Interviewer: The target is a CRM domain-containing protein from Coriobacteriia.

Target sequence: MALTGAQVKQLRSMAHHLNPAIIIGKSDINEGTVEQTVAYLEKHELVKCSVLDGSSLSAREAAEELAERCHAEVVQVIGRKFSLYRESSRKDIEKIKLV

Starting binder: SEELEKAAREIQHYLDDAKDYAQAGEQSEDDVLNNRDYVEDQHENFEAFVEFVRTEFPELLEQAEEAFAVHKAGVAKFRARAAEVRRRRAARNQ

Backbone model:
């Protein structure tokens, strides 16, 4: 389910206002990381993540791995941060209205 | 007030982004080019936000101007790398 260029631009703008909710450090990405990310995406649909210097992963590598394991879309990889999007299955949240 | 605190947080978000821009220039050529429009938009947005702070929250102006100087330096590093990538690609297409 691919995002359009306009949708990606929308989500990047929204992600600017976020603090990193997922921090990837020397343990890289483990099952706890995946579970935490999925839970955040189910509630908020958009997540900003930060990759610390202790990680063996580049930000691109981390984004691609976490997105794959969470069934999410990569919105942006910039510097040591990346953002992911996944439409929530929940009906009780305020969902992002993609353009 | 909540509005003042929100403005201060926005200044901090822009300042944090500056570190990302310097590092973004070291990403792959595709990532550099894909981030160009975003970095330029954020630079324009922060410049406009500093003017907003000047009128609405003058007590934050010194903080905003200091953060903008750091942000501008990060943008300048990114621009230099992006220009090099564009030049390199233009040479390959000749």
């Amino acid at each position: 389910m691919a995002l359009t260029g306009a949708q990606v631009k929308q989500l990047r703008s929204m992600a600017h206002h976020l603090n990193p909710a997922i921090i990837i450090g020397k343990s890289d990405i483990n099952e706890g990381t995946v579970e935490q990310t999925v839970a955040y995406l189910e509630k908020h649909e958009l997540v900003k993540c930060s990759v610390l210097d202790g990680s063996s992963l580049s930000a691109r590598e981390a984004a691609e791995e976490l997105a794959e394991r969470c069934h999410a879309e990569v919105v942006q990889v910039i510097g040591r941060k990346f953002s992911l999007y996944r439409e929530s299955s929940r009906k009780d949240i305020e969902k992002i209205k993609l353009v | 007030s909540e509005e003042l605190e929100k403005a201060a947080r926005e200044i901090q978000h822009y300042l944090d982004d500056a570190k990302d821009y310097a590092q973004a220039g070291e990403q792959s050529e595709d990532d550099v080019l894909n981030n160009r429009d975003y970095v330029e938009d954020q630079h324009e947005n922060f410049e406009a936000f500093v003017e907003f702070v000047r009128t609405e929250f003058p007590e934050l102006l010194e903080q905003a101007e200091e953060a903008f100087a750091v942000h501008k330096a990060g943008v300048a590093k990114f621009r230099a790398r992006a220009a090099e990538v564009r030049r390199r690609r233009a040479a390959r297409n000749q």

All complexes here are modelled, so structures and binding outcomes alike are predictions rather than measurements.

In the first round, how does the binder substitution Tyr38Gln affect the bound state?

Designer: It is predicted to destabilise it. Tyr38, on the binder's second helix, lies against the target's Arg12, Gln76 and Ile78. Glutamine still touches Arg12 and hydrogen-bonds to Gln76, but loses Ile78, and the binder's Gln23 and Ala24 shed contacts too. The broad ring probably covers this surface better.

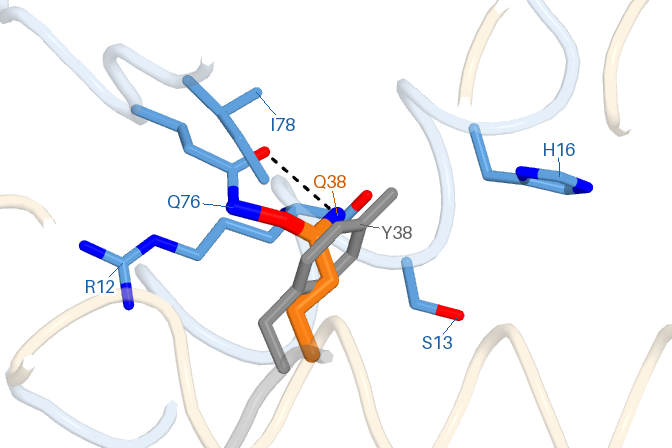
Tyr38Gln near target Arg12, Gln76 and Ile78, with the old side chain gray, the new one orange and target residues blue. In every panel, a dashed line is a polar contact in that particular model; the text goes by what most predictions agree on, which may be fewer bonds.

Interviewer: Does Asp20Thr/Tyr38His strengthen the binder's hold?

Designer: No, predicted binding gets weaker. Asp20, on the binder's first helix, forms a salt bridge with target Lys81, which neutral threonine cannot do, and histidine offers a smaller ring than tyrosine. Either could matter, but the variant cannot be placed reliably on the target.

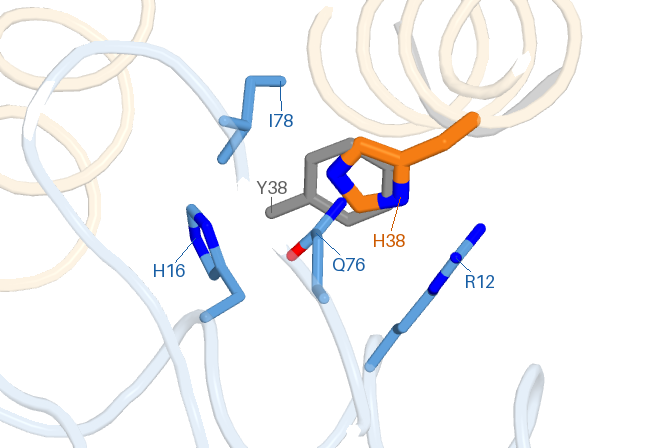
Tyr38His with target Arg12, His16, Gln76 and Ile78.

Interviewer: What is the net effect of Asn35Met/Tyr38Gln?

Designer: A large predicted loss, with no dependable bound arrangement. The binder's Asn35, on the second helix, touches target Ile78 and hydrogen-bonds to the backbone of target Val77. Since Tyr38Gln alone costs less, methionine seems to add damage, perhaps because it cannot make that bond.

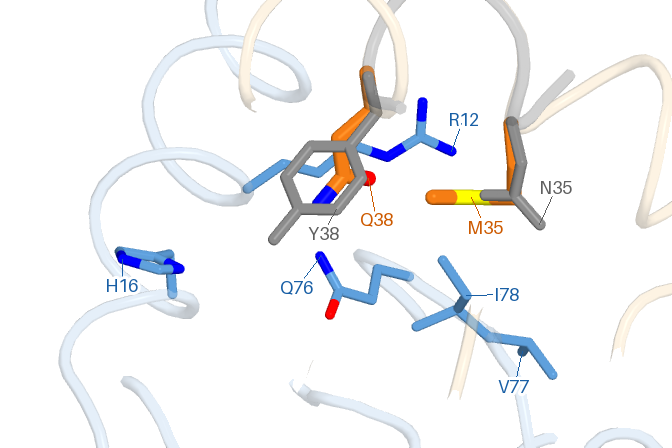
Asn35Met/Tyr38Gln with target Arg12, Gln76, Val77 and Ile78.

Interviewer: Is Gln23Leu something I'd regret ordering?

Designer: No, it greatly improves predicted binding, and this variant becomes the parent sequence. On the first helix, leucine rests against target Gly79 and Arg80 as glutamine does, but gives up the hydrogen bond to Arg80's backbone. The binder's Asp20 takes up that bond, its Glu26 gains a salt bridge to Arg80, and its Gln27 settles against Gly79. Leucine may suit the nonpolar stem of the arginine while letting neighbours satisfy the polar groups.

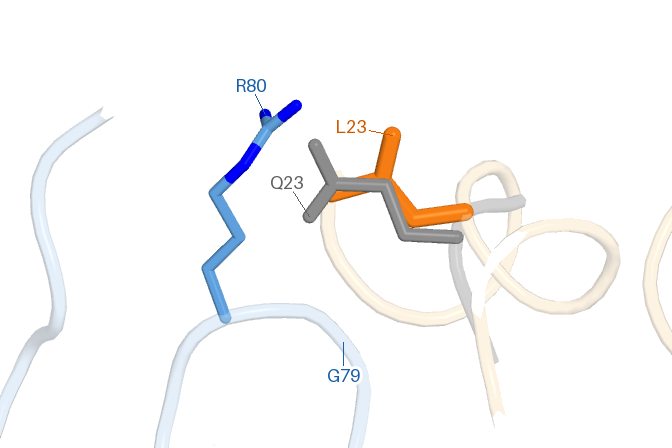
Gln23Leu beside target Gly79 and Arg80.

Interviewer: How would you characterise the impact of Asp17Asn/Tyr38Phe?

Designer: The modelled complex is strongly destabilised. Both positions keep their partners: Asn17, on the binder's first helix, hydrogen-bonds to target His16, and phenylalanine covers the same residues as tyrosine. Losses appear elsewhere, including binder Glu26's salt bridge to target Arg80. The contacts don't reveal whether the missing charge or the missing hydroxyl is responsible.

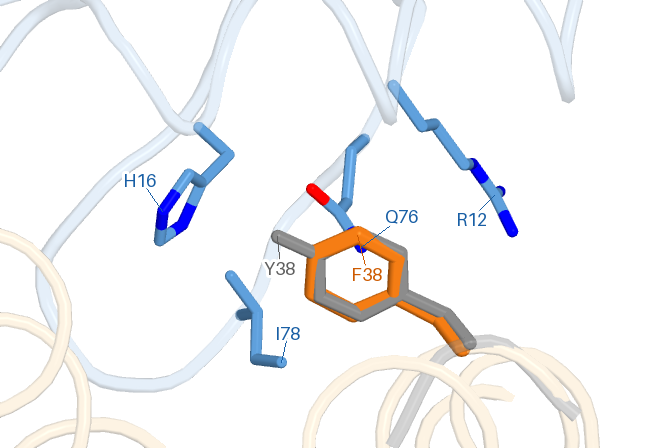
Tyr38Phe with target Arg12, His16, Gln76 and Ile78.

Interviewer: Does Glu2Ser/Leu23Glu strengthen binding?

Designer: No, it is predicted to get much weaker. Binder position 2, early in the first helix, makes no lasting target contact either way. Glutamate at 23 stays against target Gly79 and Arg80, but the neighbouring contacts that came with leucine disappear. That points towards position 23, though this round doesn't isolate it.

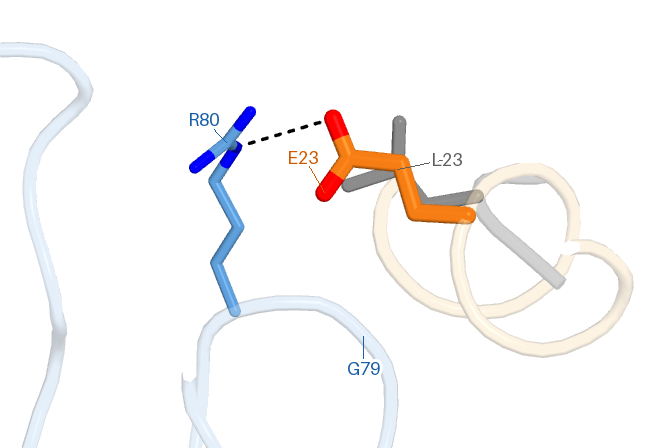
Leu23Glu beside target Gly79 and Arg80.

Interviewer: What is the net effect of giving the parent sequence Asp17Glu/Asn34Asp?

Designer: A net gain in predicted binding, so both are carried forward. The longer glutamate keeps the hydrogen bond to target His16 and also lies against that residue. Aspartate, on the second helix, keeps its backbone hydrogen bond to target Arg12 and adds a salt bridge. Extra reach or charge pairing could each help, even though binder Glu26 loses its bridge to target Arg80.

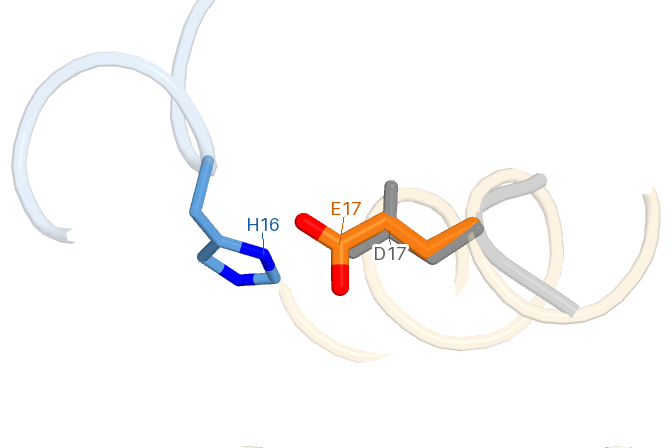
Asp17Glu beside target His16.

Interviewer: Would I regret ordering Asp34Tyr?

Designer: Probably; computed binding gets far worse. The salt bridge and backbone hydrogen bond to target Arg12 both go, and tyrosine bonds instead to the backbone of target Val75. That appears a poor exchange for a compact residue engaging the arginine.

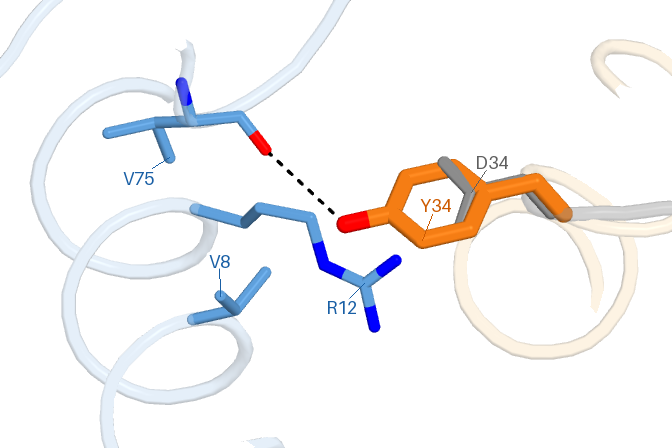
Asp34Tyr with target Val8, Arg12 and Val75.

Interviewer: What does Glu17Asn do to the bound state?

Designer: It destabilises it in the model. Asparagine hydrogen-bonds to the target's His16, including its backbone, and to target Lys48, but no longer nestles against the histidine. Added hydrogen bonds apparently don't make up for glutamate's length or charge.

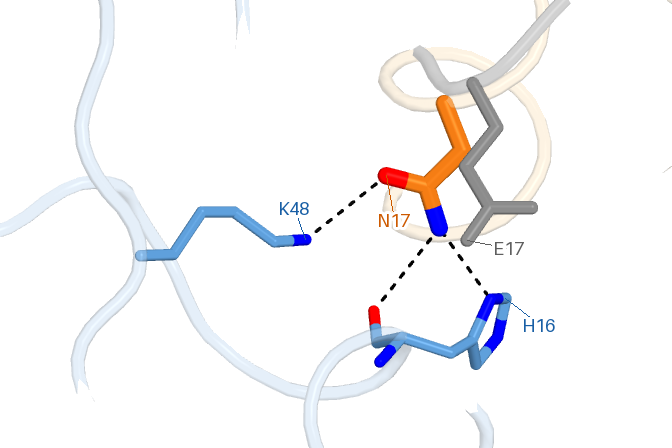
Glu17Asn with target His16 and Lys48.

Interviewer: Does Asn35Trp tighten the binder's hold?

Designer: No, predicted binding is much weaker, and the binder's placement becomes uncertain. In the parent sequence, this asparagine hydrogen-bonds to the target's Gln76 and the Val77 backbone while touching Ile78. Tryptophan, like methionine earlier, is probably too large and lacks the amide suited to that strand.

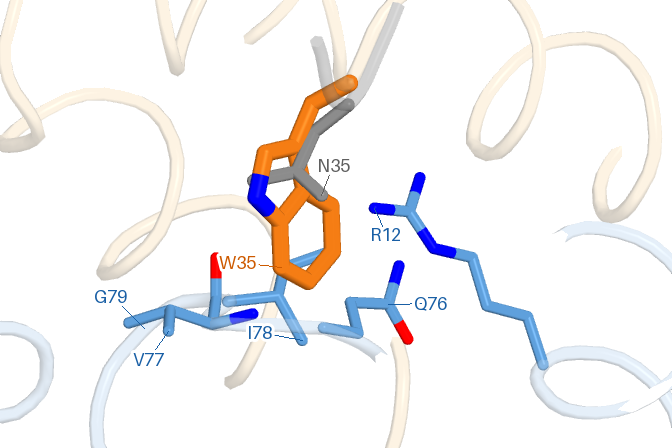
Asn35Trp, laid onto the parent sequence's pose, with target Arg12, Gln76, Val77, Ile78 and Gly79.

Interviewer: What is the net effect of Gln27Met?

Designer: A predicted gain, making this the parent sequence. In the loop between the binder's first two helices, glutamine hydrogen-bonds to the backbone of target Val77 and Gly79, whereas methionine leans on Ile78 and Gly79. Binder Glu26 regains its bridge to target Arg80, and binder Asp31 meets Val77, although some other contacts lapse. The benefit could come from nonpolar contact or from the neighbours resettling.

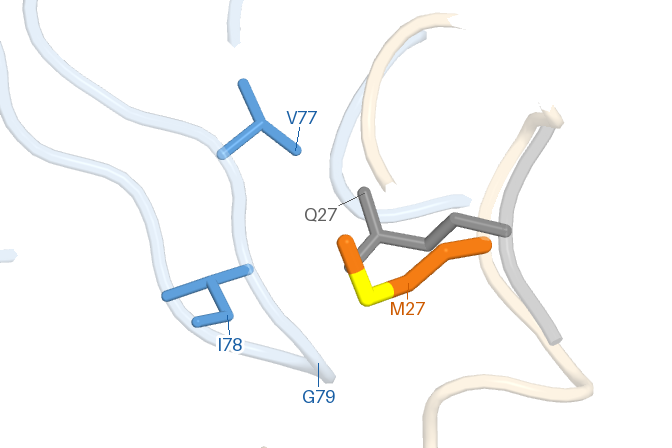
Gln27Met with target Val77, Ile78 and Gly79.

Interviewer: Would I regret ordering Leu23Glu by itself?

Designer: Not really; predicted binding is about the same, and the parent sequence keeps leucine. Glutamate also lies along target Arg80, though binder Asp20 loses its bond to that residue's backbone. So leucine isn't essential here. The earlier loss with Glu2Ser/Leu23Glu may reflect the different surrounding sequence, or Glu2Ser itself.

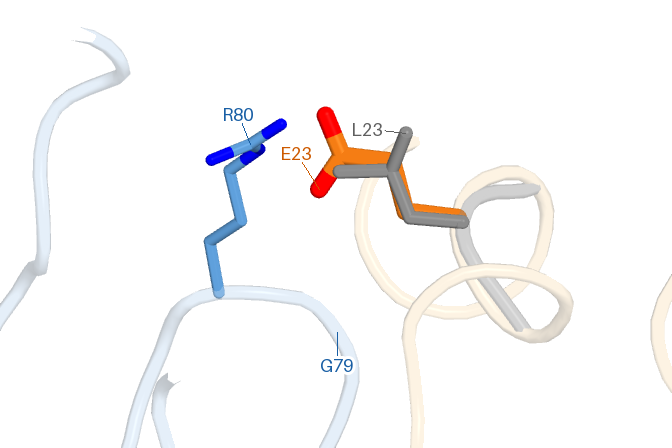
Leu23Glu beside target Gly79 and Arg80.

Interviewer: How does Tyr38Gln affect the bound state of this parent sequence?

Designer: It is again predicted to destabilise it. Glutamine keeps target Arg12 and swaps the ring's contact with target Gln76 for a hydrogen bond. On the first helix, binder Glu17 and Asp20 each lose some contact, suggesting that tyrosine helps seat both helices.

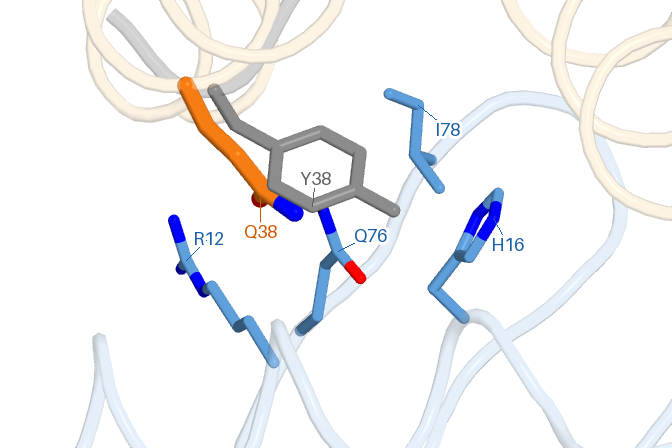
Tyr38Gln with target Arg12, His16, Gln76 and Ile78.

Interviewer: Does going back with Asp34Asn strengthen binding?

Designer: No, modelled binding stays roughly level, and aspartate is retained. Asparagine replaces the salt bridge to target Arg12 with hydrogen bonds, so engaging the arginine seems to matter more than charge. This hints that Asp17Glu drove the earlier paired gain, though the background has since changed.

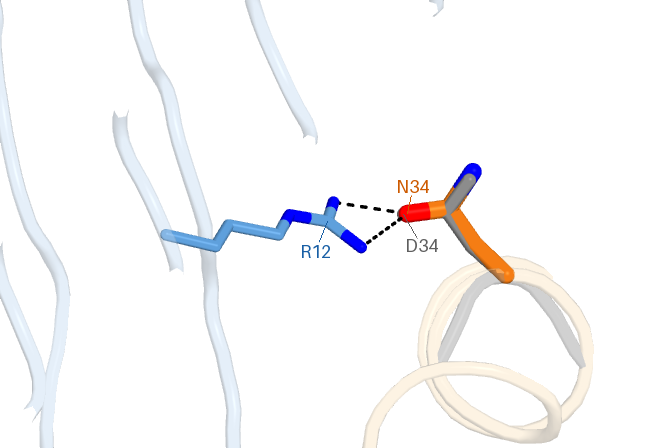
Asp34Asn beside target Arg12.

Interviewer: What is the net effect of Leu23Phe/Glu26His?

Designer: Essentially none is predicted, so the parent sequence stands. Phenylalanine touches target Gly79 as well as Arg80, while histidine, at the end of the first helix, loses the Arg80 salt bridge and finds no stable partner. The changes may offset each other, or both may matter little.

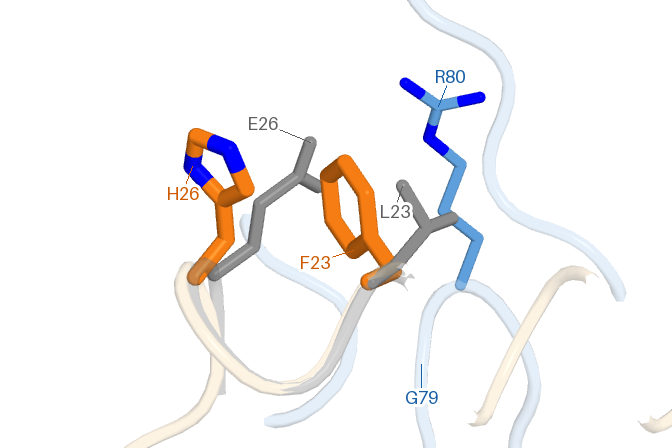
Leu23Phe/Glu26His with target Gly79 and Arg80.

Interviewer: Is Met27Ser one I'd regret?

Designer: Not really; expected binding is about unchanged, and methionine stays. Serine leaves target Ile78 and only grazes Gly79, while binder Tyr38 picks up Ile78. Methionine's earlier benefit may therefore owe more to removing glutamine than to its own contacts, or the tyrosine may compensate.

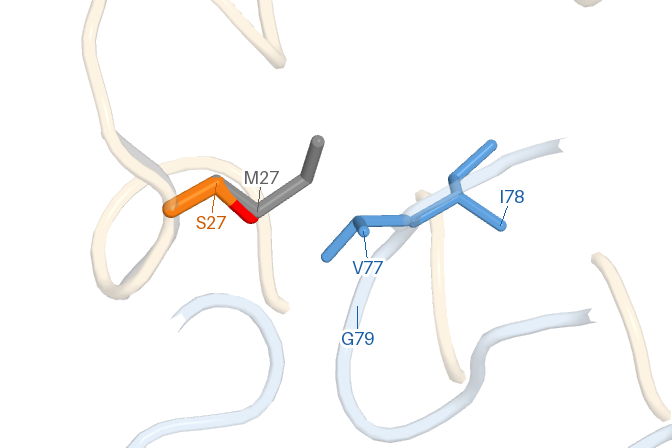
Met27Ser with target Val77, Ile78 and Gly79.

Interviewer: How would you characterise the impact of Met27Leu/Tyr38Trp?

Designer: The predicted bound state is destabilised. Leucine contacts the target's Val77 and Ile78 instead of Ile78 and Gly79, and tryptophan adds Ile78 to tyrosine's partners, but binder Asp20 loses its bond to the target's Arg80 backbone. Crowding around Ile78 is a possible cause, though neither substitution can be singled out.

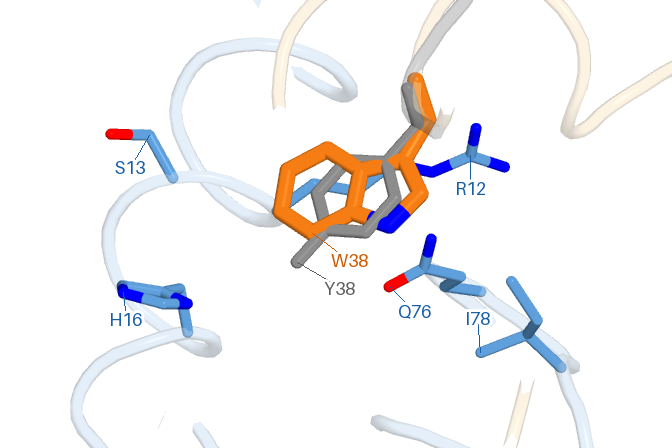
Tyr38Trp with target Arg12, Ser13, His16, Gln76 and Ile78.

Interviewer: Which design comes out best overall?

Designer: The one carrying Asp17Glu/Gln23Leu/Gln27Met/Asn34Asp. It is predicted to bind far better than the start, with a confidently modelled interface.

Its sequence: SEELEKAAREIQHYLDEAKDYALAGEMSEDDVLDNRDYVEDQHENFEAFVEFVRTEFPELLEQAEEAFAVHKAGVAKFRARAAEVRRRRAARNQ

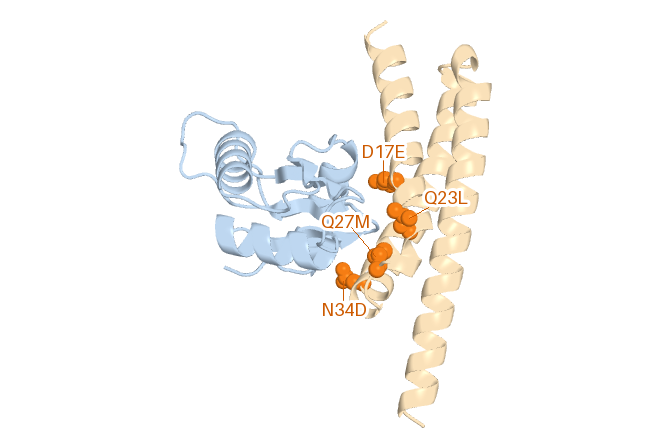
The whole final complex, with the target pale blue, the binder pale orange and side chains that differ from the start as orange spheres.

Interviewer: So what does this target want from a binder?

Designer: The predictions favour two helices that meet its basic residues with acidic ones and cover the patch around its Ile78. The binder's Asp20, Glu26, Asp31, Asp34 and Asp41 pair with the target's Lys81, Arg80, Arg60, Arg12 and Lys9, respectively. Binder Glu10, His13, Tyr14 and Gln42 gather around target His16 and His17, and binder Tyr21 covers Ile78, though no round tests those binder positions.

Among the binder positions that vary, the models prefer glutamate at 17 to reach target His16, aspartate or asparagine at 34 for target Arg12, asparagine at 35 for the target's strand backbone, and tyrosine at 38. Leucine at 23 gives the largest predicted gain, although glutamate later does about as well. At 27, methionine improves on glutamine, and serine serves similarly.

The predictions argue against bulky residues at 34 or 35, asparagine at 17 and glutamine at 38. Other rings at 38 also fare worse, though always alongside another substitution. An added hydrogen bond or contact is best judged by what its neighbours gain or lose.